Student: A lone arginine stands among the mostly hydrophobic residues of a site on very-long-chain (3R)-3-hydroxyacyl-CoA dehydratase from Pentapetalae.

The target is: MPPPSNLYLFGYNSLQAFGWAIAIFRILSNFISTGSFYGGYASAGDLICLLQSVAFLEVIHGAIGLVPSGVVLPLMQWGGRTHFLLAIVRQIDEVQELPAVFITFLAWSLSEVHCIYCALSRGVVYW

The starting minibinder, 64 residues long, is: GKIEAVARLADALGDEFADVINRVADRRDRALGRATERERRRQRRARRRYLRGFMFFNLLKLLA

Co-folded model of the target and the binder:
Amino acid sequence: MPPPSNLYLFGYNSLQAFGWAIAIFRILSNFISTGSFYGGYASAGDLICLLQSVAFLEVIHGAIGLVPSGVVLPLMQWGGRTHFLLAIVRQIDEVQELPAVFITFLAWSLSEVHCIYCALSRGVVYW
Amino acid sequence: GKIEAVARLADALGDEFADVINRVADRRDRALGRATERERRRQRRARRRYLRGFMFFNLLKLLA
Repeated sequence: MPPPSNLYLFGYNSLQAFGWAIAIFRILSNFISTGSFYGGYASAGDLICLLQSVAFLEVIHGAIGLVPSGVVLPLMQWGGRTHFLLAIVRQIDEVQELPAVFITFLAWSLSEVHCIYCALSRGVVYW
Repeated sequence: GKIEAVARLADALGDEFADVINRVADRRDRALGRATERERRRQRRARRRYLRGFMFFNLLKLLA
């Protein structure tokens, strides 16, 4: 039987993966529907802002020793992405329409889904 | 190879962000009478370097 902390992490990671997968779906559906990078932020920006903000819990997970990530690198990564997203992209309409936003959101979403998949696969295998 | 391709993409994305962000910052600085032209050029170069590096880091994680 896995310890309760492993069940918590499985639930957290599954919810995060589901959220980032929805973000991928929204971004790609908008691109397919419009044929352009235009509207990438409008389709998934609020969802990604929420997911990125909640991801602060991953910093806490490292801080309390729930995962072997440490604190400094997760905090810097979370801080860098959150600052870019909330202080720059969310605040400047001209930035929101750039093709680079679409590519950045897609890259972030794929990276999160991939990393969570790897973590879940390792947990499943040991069961 | 893959690292070179990631670096090229990161530079392109960083430059795209930097062009817009620098235009907005220049507009604001001129409107408020802030910063010399030399200082604005220095800031534009610094933001561009930072954004290229930031994008490189974000994209490099996909190779892991």

How do they meet?

Tutor: The binder's first helix lies against target V95, L98 and A100, and its second against F84, W108 and that arginine, R81. Every structure and outcome here comes from computation, with nothing measured at the bench.

Student: What happens with A5I and F54L?

Tutor: Binder A5 has no lasting contact, while F54, in the second helix, rests against target G80, R81, F84 and W108. The candidate is predicted to bind about as well as the start, which remains the parent. Leucine keeps G80 and F84 and trades the others for H83, so a smaller hydrophobic residue seems tolerable.

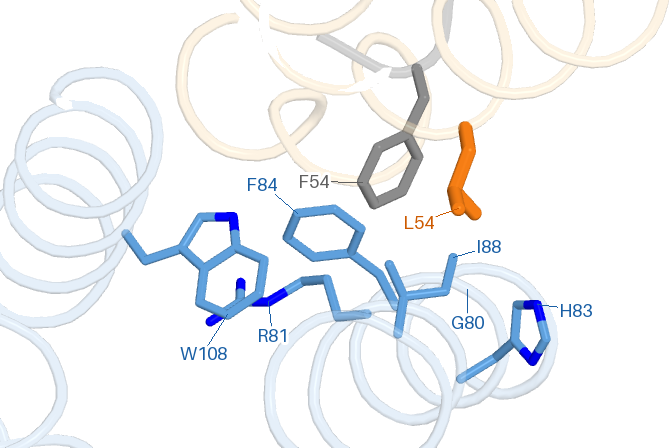
F54L beside target G80, R81, H83, F84 and W108, with the old side chain gray, the new one orange and target residues blue. These views use one predicted model apiece and draw its polar contacts as dashes; the text counts only contacts that most of the models share.

Student: And F17Y?

Tutor: F17, in the first helix, nestles among target F84, V95, L98, A100 and V101. With tyrosine, the design is predicted to bind better and becomes the parent. The ring keeps those neighbors and adds hydrogen bonds to T104 and the backbone of A100 and V101. Its hydroxyl probably satisfies polar groups within an otherwise greasy pocket.

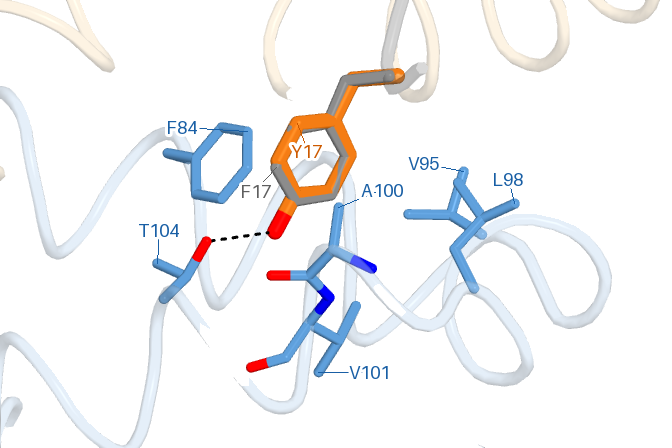
F17Y among target F84, V95, L98, A100, V101 and T104.

Student: What about A35G with N58E?

Tutor: A35 is a loop residue with no regular target partner; N58, in the second helix, touches and hydrogen bonds to target W108. This pair is predicted to bind better, and both mutations carry forward. Glutamate retains the hydrogen bond and forms a salt bridge with R81. Charge pairing is a plausible reason, though neither mutation is tested alone.

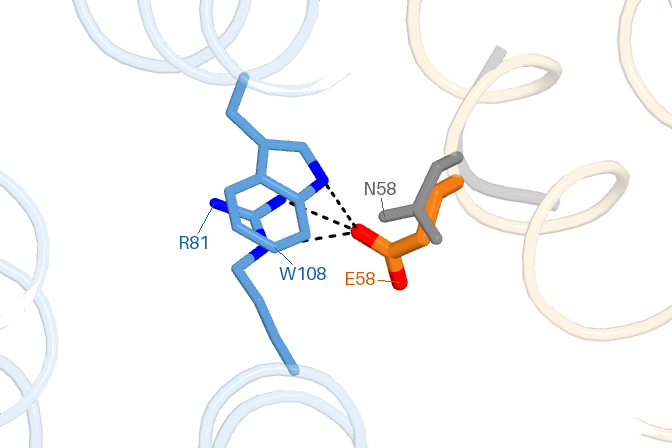
N58E with target R81 and W108.

Student: How do Y17M and F54N fare?

Tutor: Y17 fills its pocket with ring and hydroxyl, and F54 covers the target patch around F84 and W108. The candidate is predicted to bind far worse than the parent. Methionine keeps much of the packing but none of the hydrogen bonds, and asparagine only grazes F84. Either loss could be responsible.

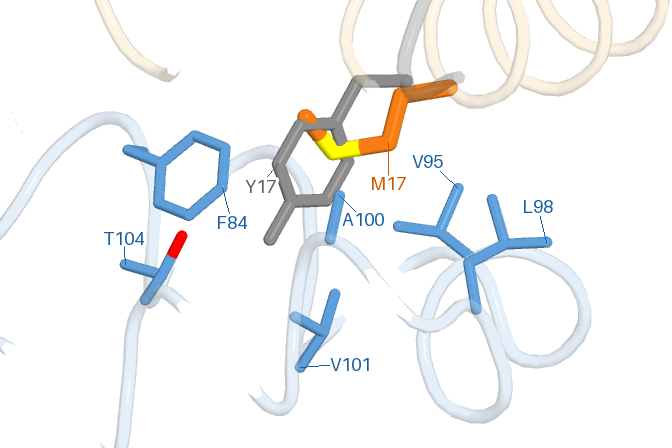
Y17M among target F84, V95, L98, A100, V101 and T104.

Student: Suppose F54N comes with E16Q instead?

Tutor: E16, in the first helix, leans on target L98 and A100 and hydrogen bonds to the A100 backbone; F54 covers the same patch as before. Together the mutations give a design predicted to bind worse. Glutamine holds the backbone bond but loses L98, and asparagine again just brushes F84. Reduced packing at either position may explain it.

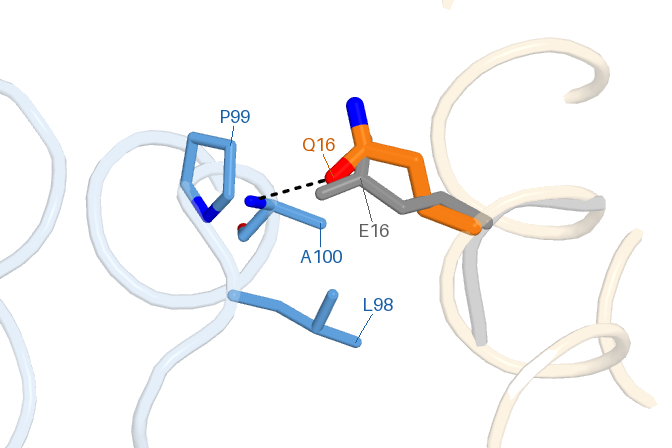
E16Q beside target L98, P99 and A100.

Student: What do Y17W and E58D do?

Tutor: Y17 bonds to target T104 and the nearby backbone, and E58 to R81 and W108. This candidate is predicted to bind far worse. No reliable arrangement emerges, so contacts cannot explain it. Tryptophan may be too bulky for the pocket, or aspartate too short to reach its partners.

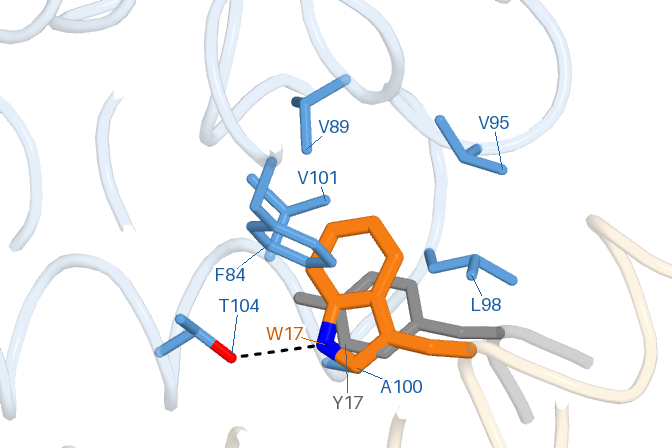
Y17W with target F84, V89, V95, L98, A100, V101 and T104.

Student: And Y17L alone?

Tutor: The parent's tyrosine spans the pocket from target F84 to V101 and T104. The leucine version is predicted to bind far worse. It reaches only F84 and A100 and makes none of the hydrogen bonds, suggesting that hydrophobicity cannot replace tyrosine's length, flat ring and hydroxyl.

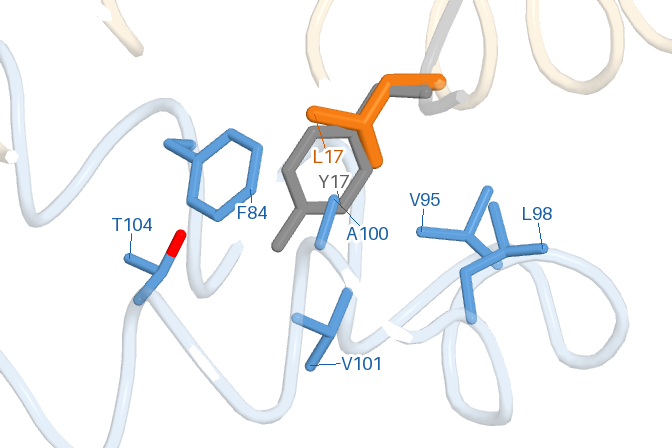
Y17L among target F84, V95, L98, A100, V101 and T104.

Student: What follows from E16P?

Tutor: It removes the glutamate that touches target L98 and bonds to the A100 backbone, and the result is predicted to bind worse. Proline retains only L98, and binder L13 also loses A100. Lacking both a polar side chain and a backbone amide hydrogen, proline may cost the bond and disturb the helix too.

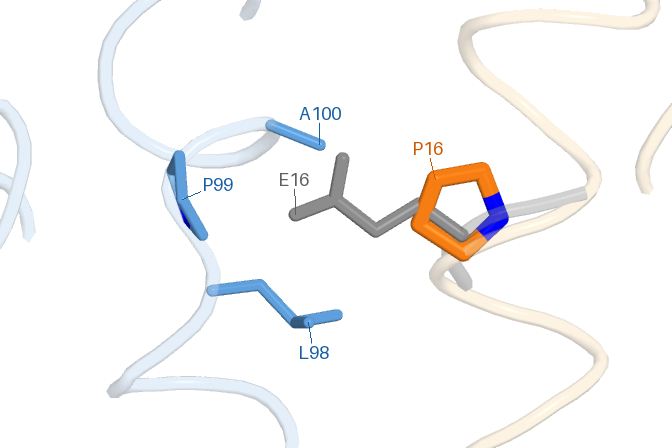
E16P beside target L98, P99 and A100.

Student: How about E16D with V24P?

Tutor: E16 sits against target L98 and A100, while V24, further along that helix, skims I92 and E94. The pair is predicted to bind far worse. Aspartate hardly reaches its neighbors, proline has no stable contact, and binder R27 loses its salt bridge to target E94. Shorter reach and a distorted helix could both contribute.

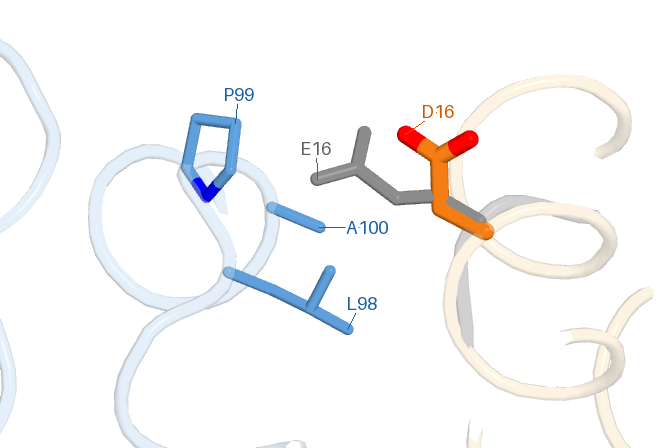
E16D beside target L98, P99 and A100.

Student: What does E58F change?

Tutor: E58 pairs with target R81 and hydrogen bonds to W108. With phenylalanine there, the design is predicted to bind far worse. The ring lies against G80, R81, F84 and W108, but the polar bonds vanish and binder F54 loses R81 and F84. It seems to compete with F54 while giving up a useful charge pair.

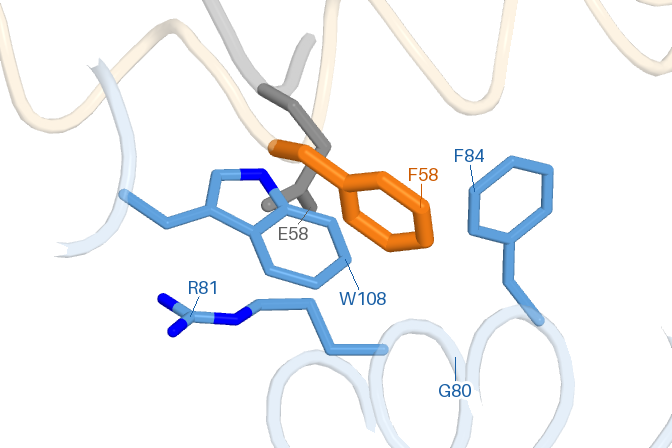
E58F with target G80, R81, F84 and W108.

Student: And E16Y?

Tutor: Glutamate tucks against target L98 and the A100 backbone. Its tyrosine replacement is predicted to bind far worse. The binder has no trustworthy placement, so it is only a guess that the ring is too large for this spot.

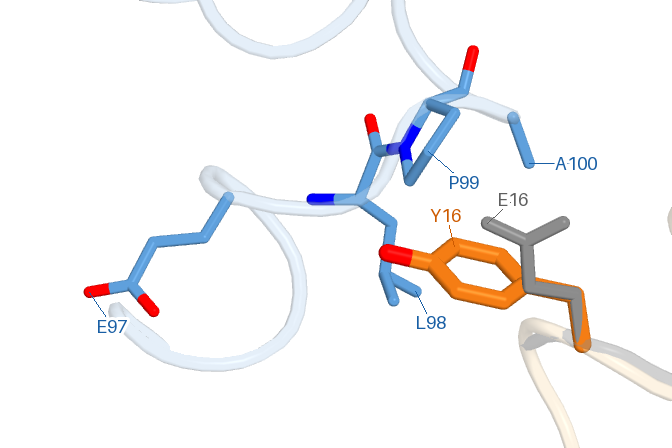
E16Y laid onto the parent's pose, beside target E97, L98, P99 and A100.

Student: What about L13I together with E16L?

Tutor: L13, in the first helix, meets target A100 and I103, next to where E16 bonds to the backbone. This candidate is predicted to bind far worse. Isoleucine makes only glancing contact with A100, I103 and T104, while the new leucine touches A100 without a hydrogen bond. Looser packing and the missing bond may share the blame.

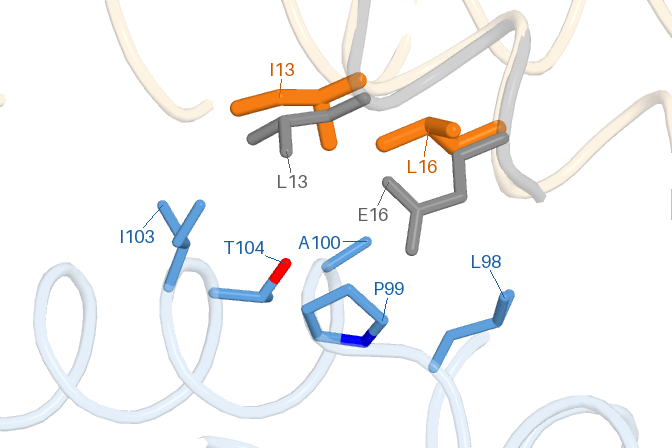
E16L and L13I with target L98, P99, A100, I103 and T104.

Student: Where do E16K and R27W lead?

Tutor: E16 engages target L98 and A100, and R27, also in the first helix, forms a salt bridge with E94. The combination is predicted to bind worse. Lysine scarcely meets L98 and A100, and tryptophan finds no steady partner. Binder R23 takes over the bridge to E94, which may cushion the change, but the backbone bond is gone.

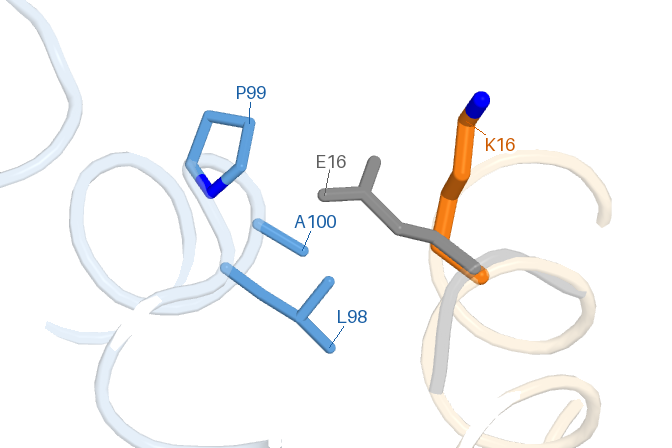
E16K beside target L98, P99 and A100.

Student: What happens with Y17A?

Tutor: Y17 supplies both packing and hydrogen bonds around target A100 and V101. Cut back to alanine, the design is predicted to bind far worse, and its position on the target is uncertain. A methyl group presumably leaves the pocket largely empty.

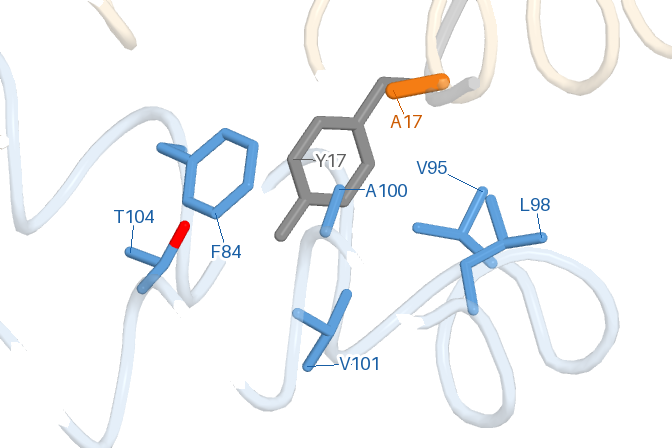
Y17A among target F84, V95, L98, A100, V101 and T104.

Student: And F54P with E58D?

Tutor: F54 and E58 sit a helical turn apart, both contacting target R81 and W108. The candidate is predicted to bind far worse, with no dependable structure to inspect. Proline might bend the helix and aspartate might fall short of R81, but E58D never appears alone, so its share is unknown.

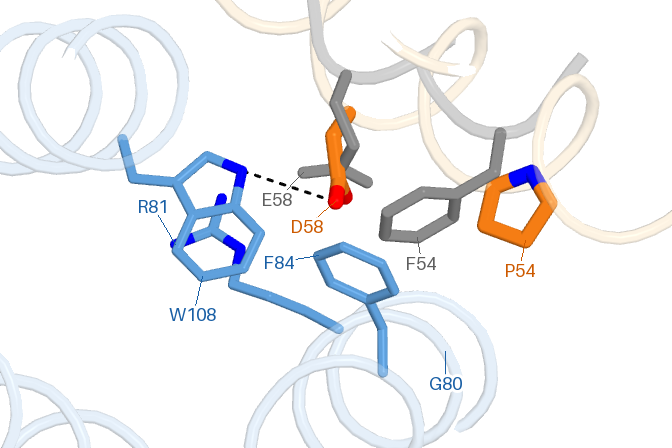
E58D and F54P with target G80, R81, F84 and W108.

Student: How do F57T and K61Q fare?

Tutor: Both lie in the second helix, where F57 has no consistent target contact and K61 holds a positive charge near target R81. This pair is predicted to bind better and becomes the parent. Threonine also stays clear of the target, while glutamine hydrogen bonds to R81 and S111. Replacing repulsion with hydrogen bonds is the likely gain, although F57T could contribute.

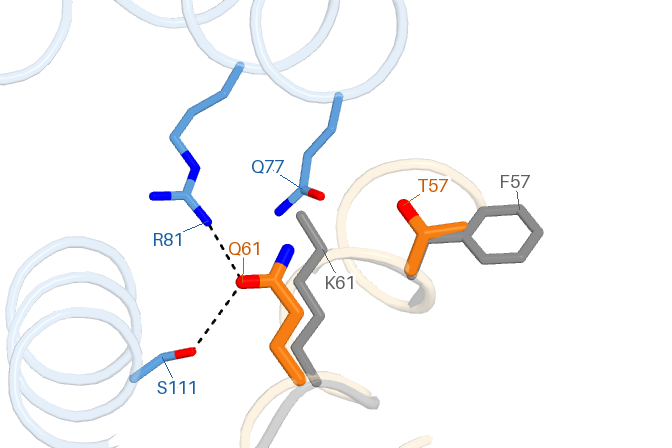
K61Q and F57T with target Q77, R81 and S111.

Student: What about L13V with L62K?

Tutor: L13 rests on target A100 and I103, and L62, late in the second helix, on A107. The result is predicted to bind far worse. Valine keeps the same partners, while lysine touches A107 and S111 and bonds to the A107 backbone, so those contacts explain little. Binder Y17 does lose its bond to V101, and taking lysine's charge out of water may be costly.

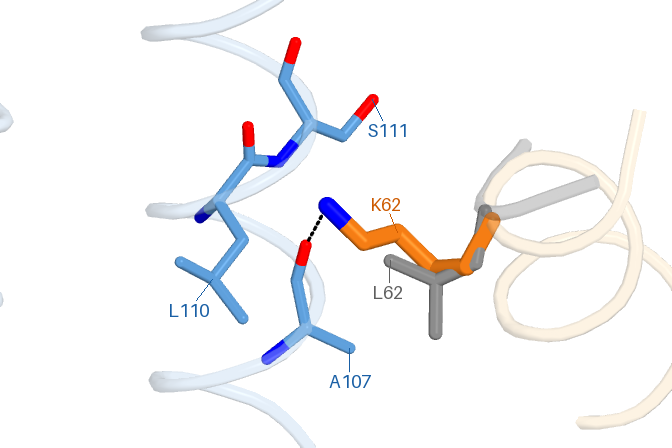
L62K beside target A107, L110 and S111.

Student: And Y17V with V20W?

Tutor: Y17 occupies its pocket, and V20, a turn along, lies against target E94, V95 and L98. This candidate is predicted to bind far worse. The new valine reaches only F84, and tryptophan keeps E94 and V95 but loses L98. An underfilled pocket would agree with Y17L and Y17A, though V20W may add to the loss.

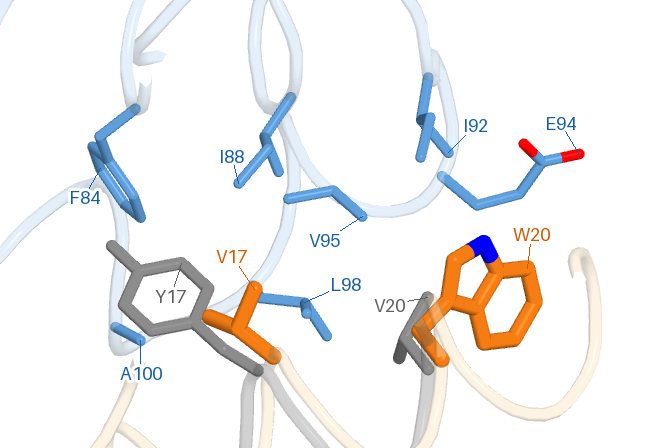
Y17V and V20W with target F84, I88, I92, E94, V95, L98 and A100.

Student: Which design comes out best overall?

Tutor: The one carrying F17Y, A35G, F57T, N58E and K61Q. It is predicted to bind far better than the start, with a confidently modelled interface.

Its sequence is: GKIEAVARLADALGDEYADVINRVADRRDRALGRGTERERRRQRRARRRYLRGFMFTELLQLLA

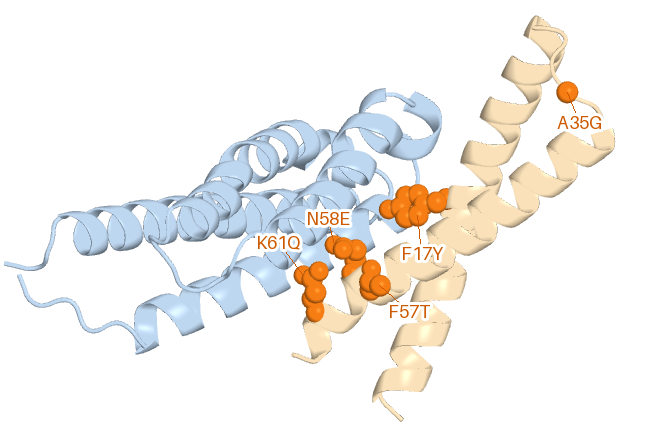
The whole final complex, with the target pale blue, the binder pale orange and side chains that differ from the start as orange spheres.

Student: So what does this target want from a binder?

Tutor: The predictions favor hydrophobic packing with precisely placed polar groups. The clearest case is tyrosine at binder position 17, its ring among target F84, V95 and L98 and its hydroxyl reaching T104 and the backbone. Beside it, they favor glutamate at 16 for the A100 backbone, with L13, V20 and I21 supplying aliphatic packing.

On the second helix, they favor a hydrophobic residue at 54 against target F84, glutamate at 58 for R81 and W108, and neutral, polar glutamine at 61 for R81 and S111. Binder L51, M55 and L62 complete that face. The preferences at 13, 20, 54, 61 and 62 are less certain, since they rest on paired mutations.

The predictions argue against replacing the tyrosine with anything smaller, putting aromatic rings at 16 or 58, and placing proline in the contacting helices. More tentatively, they also discourage positive charge near target R81 or A107.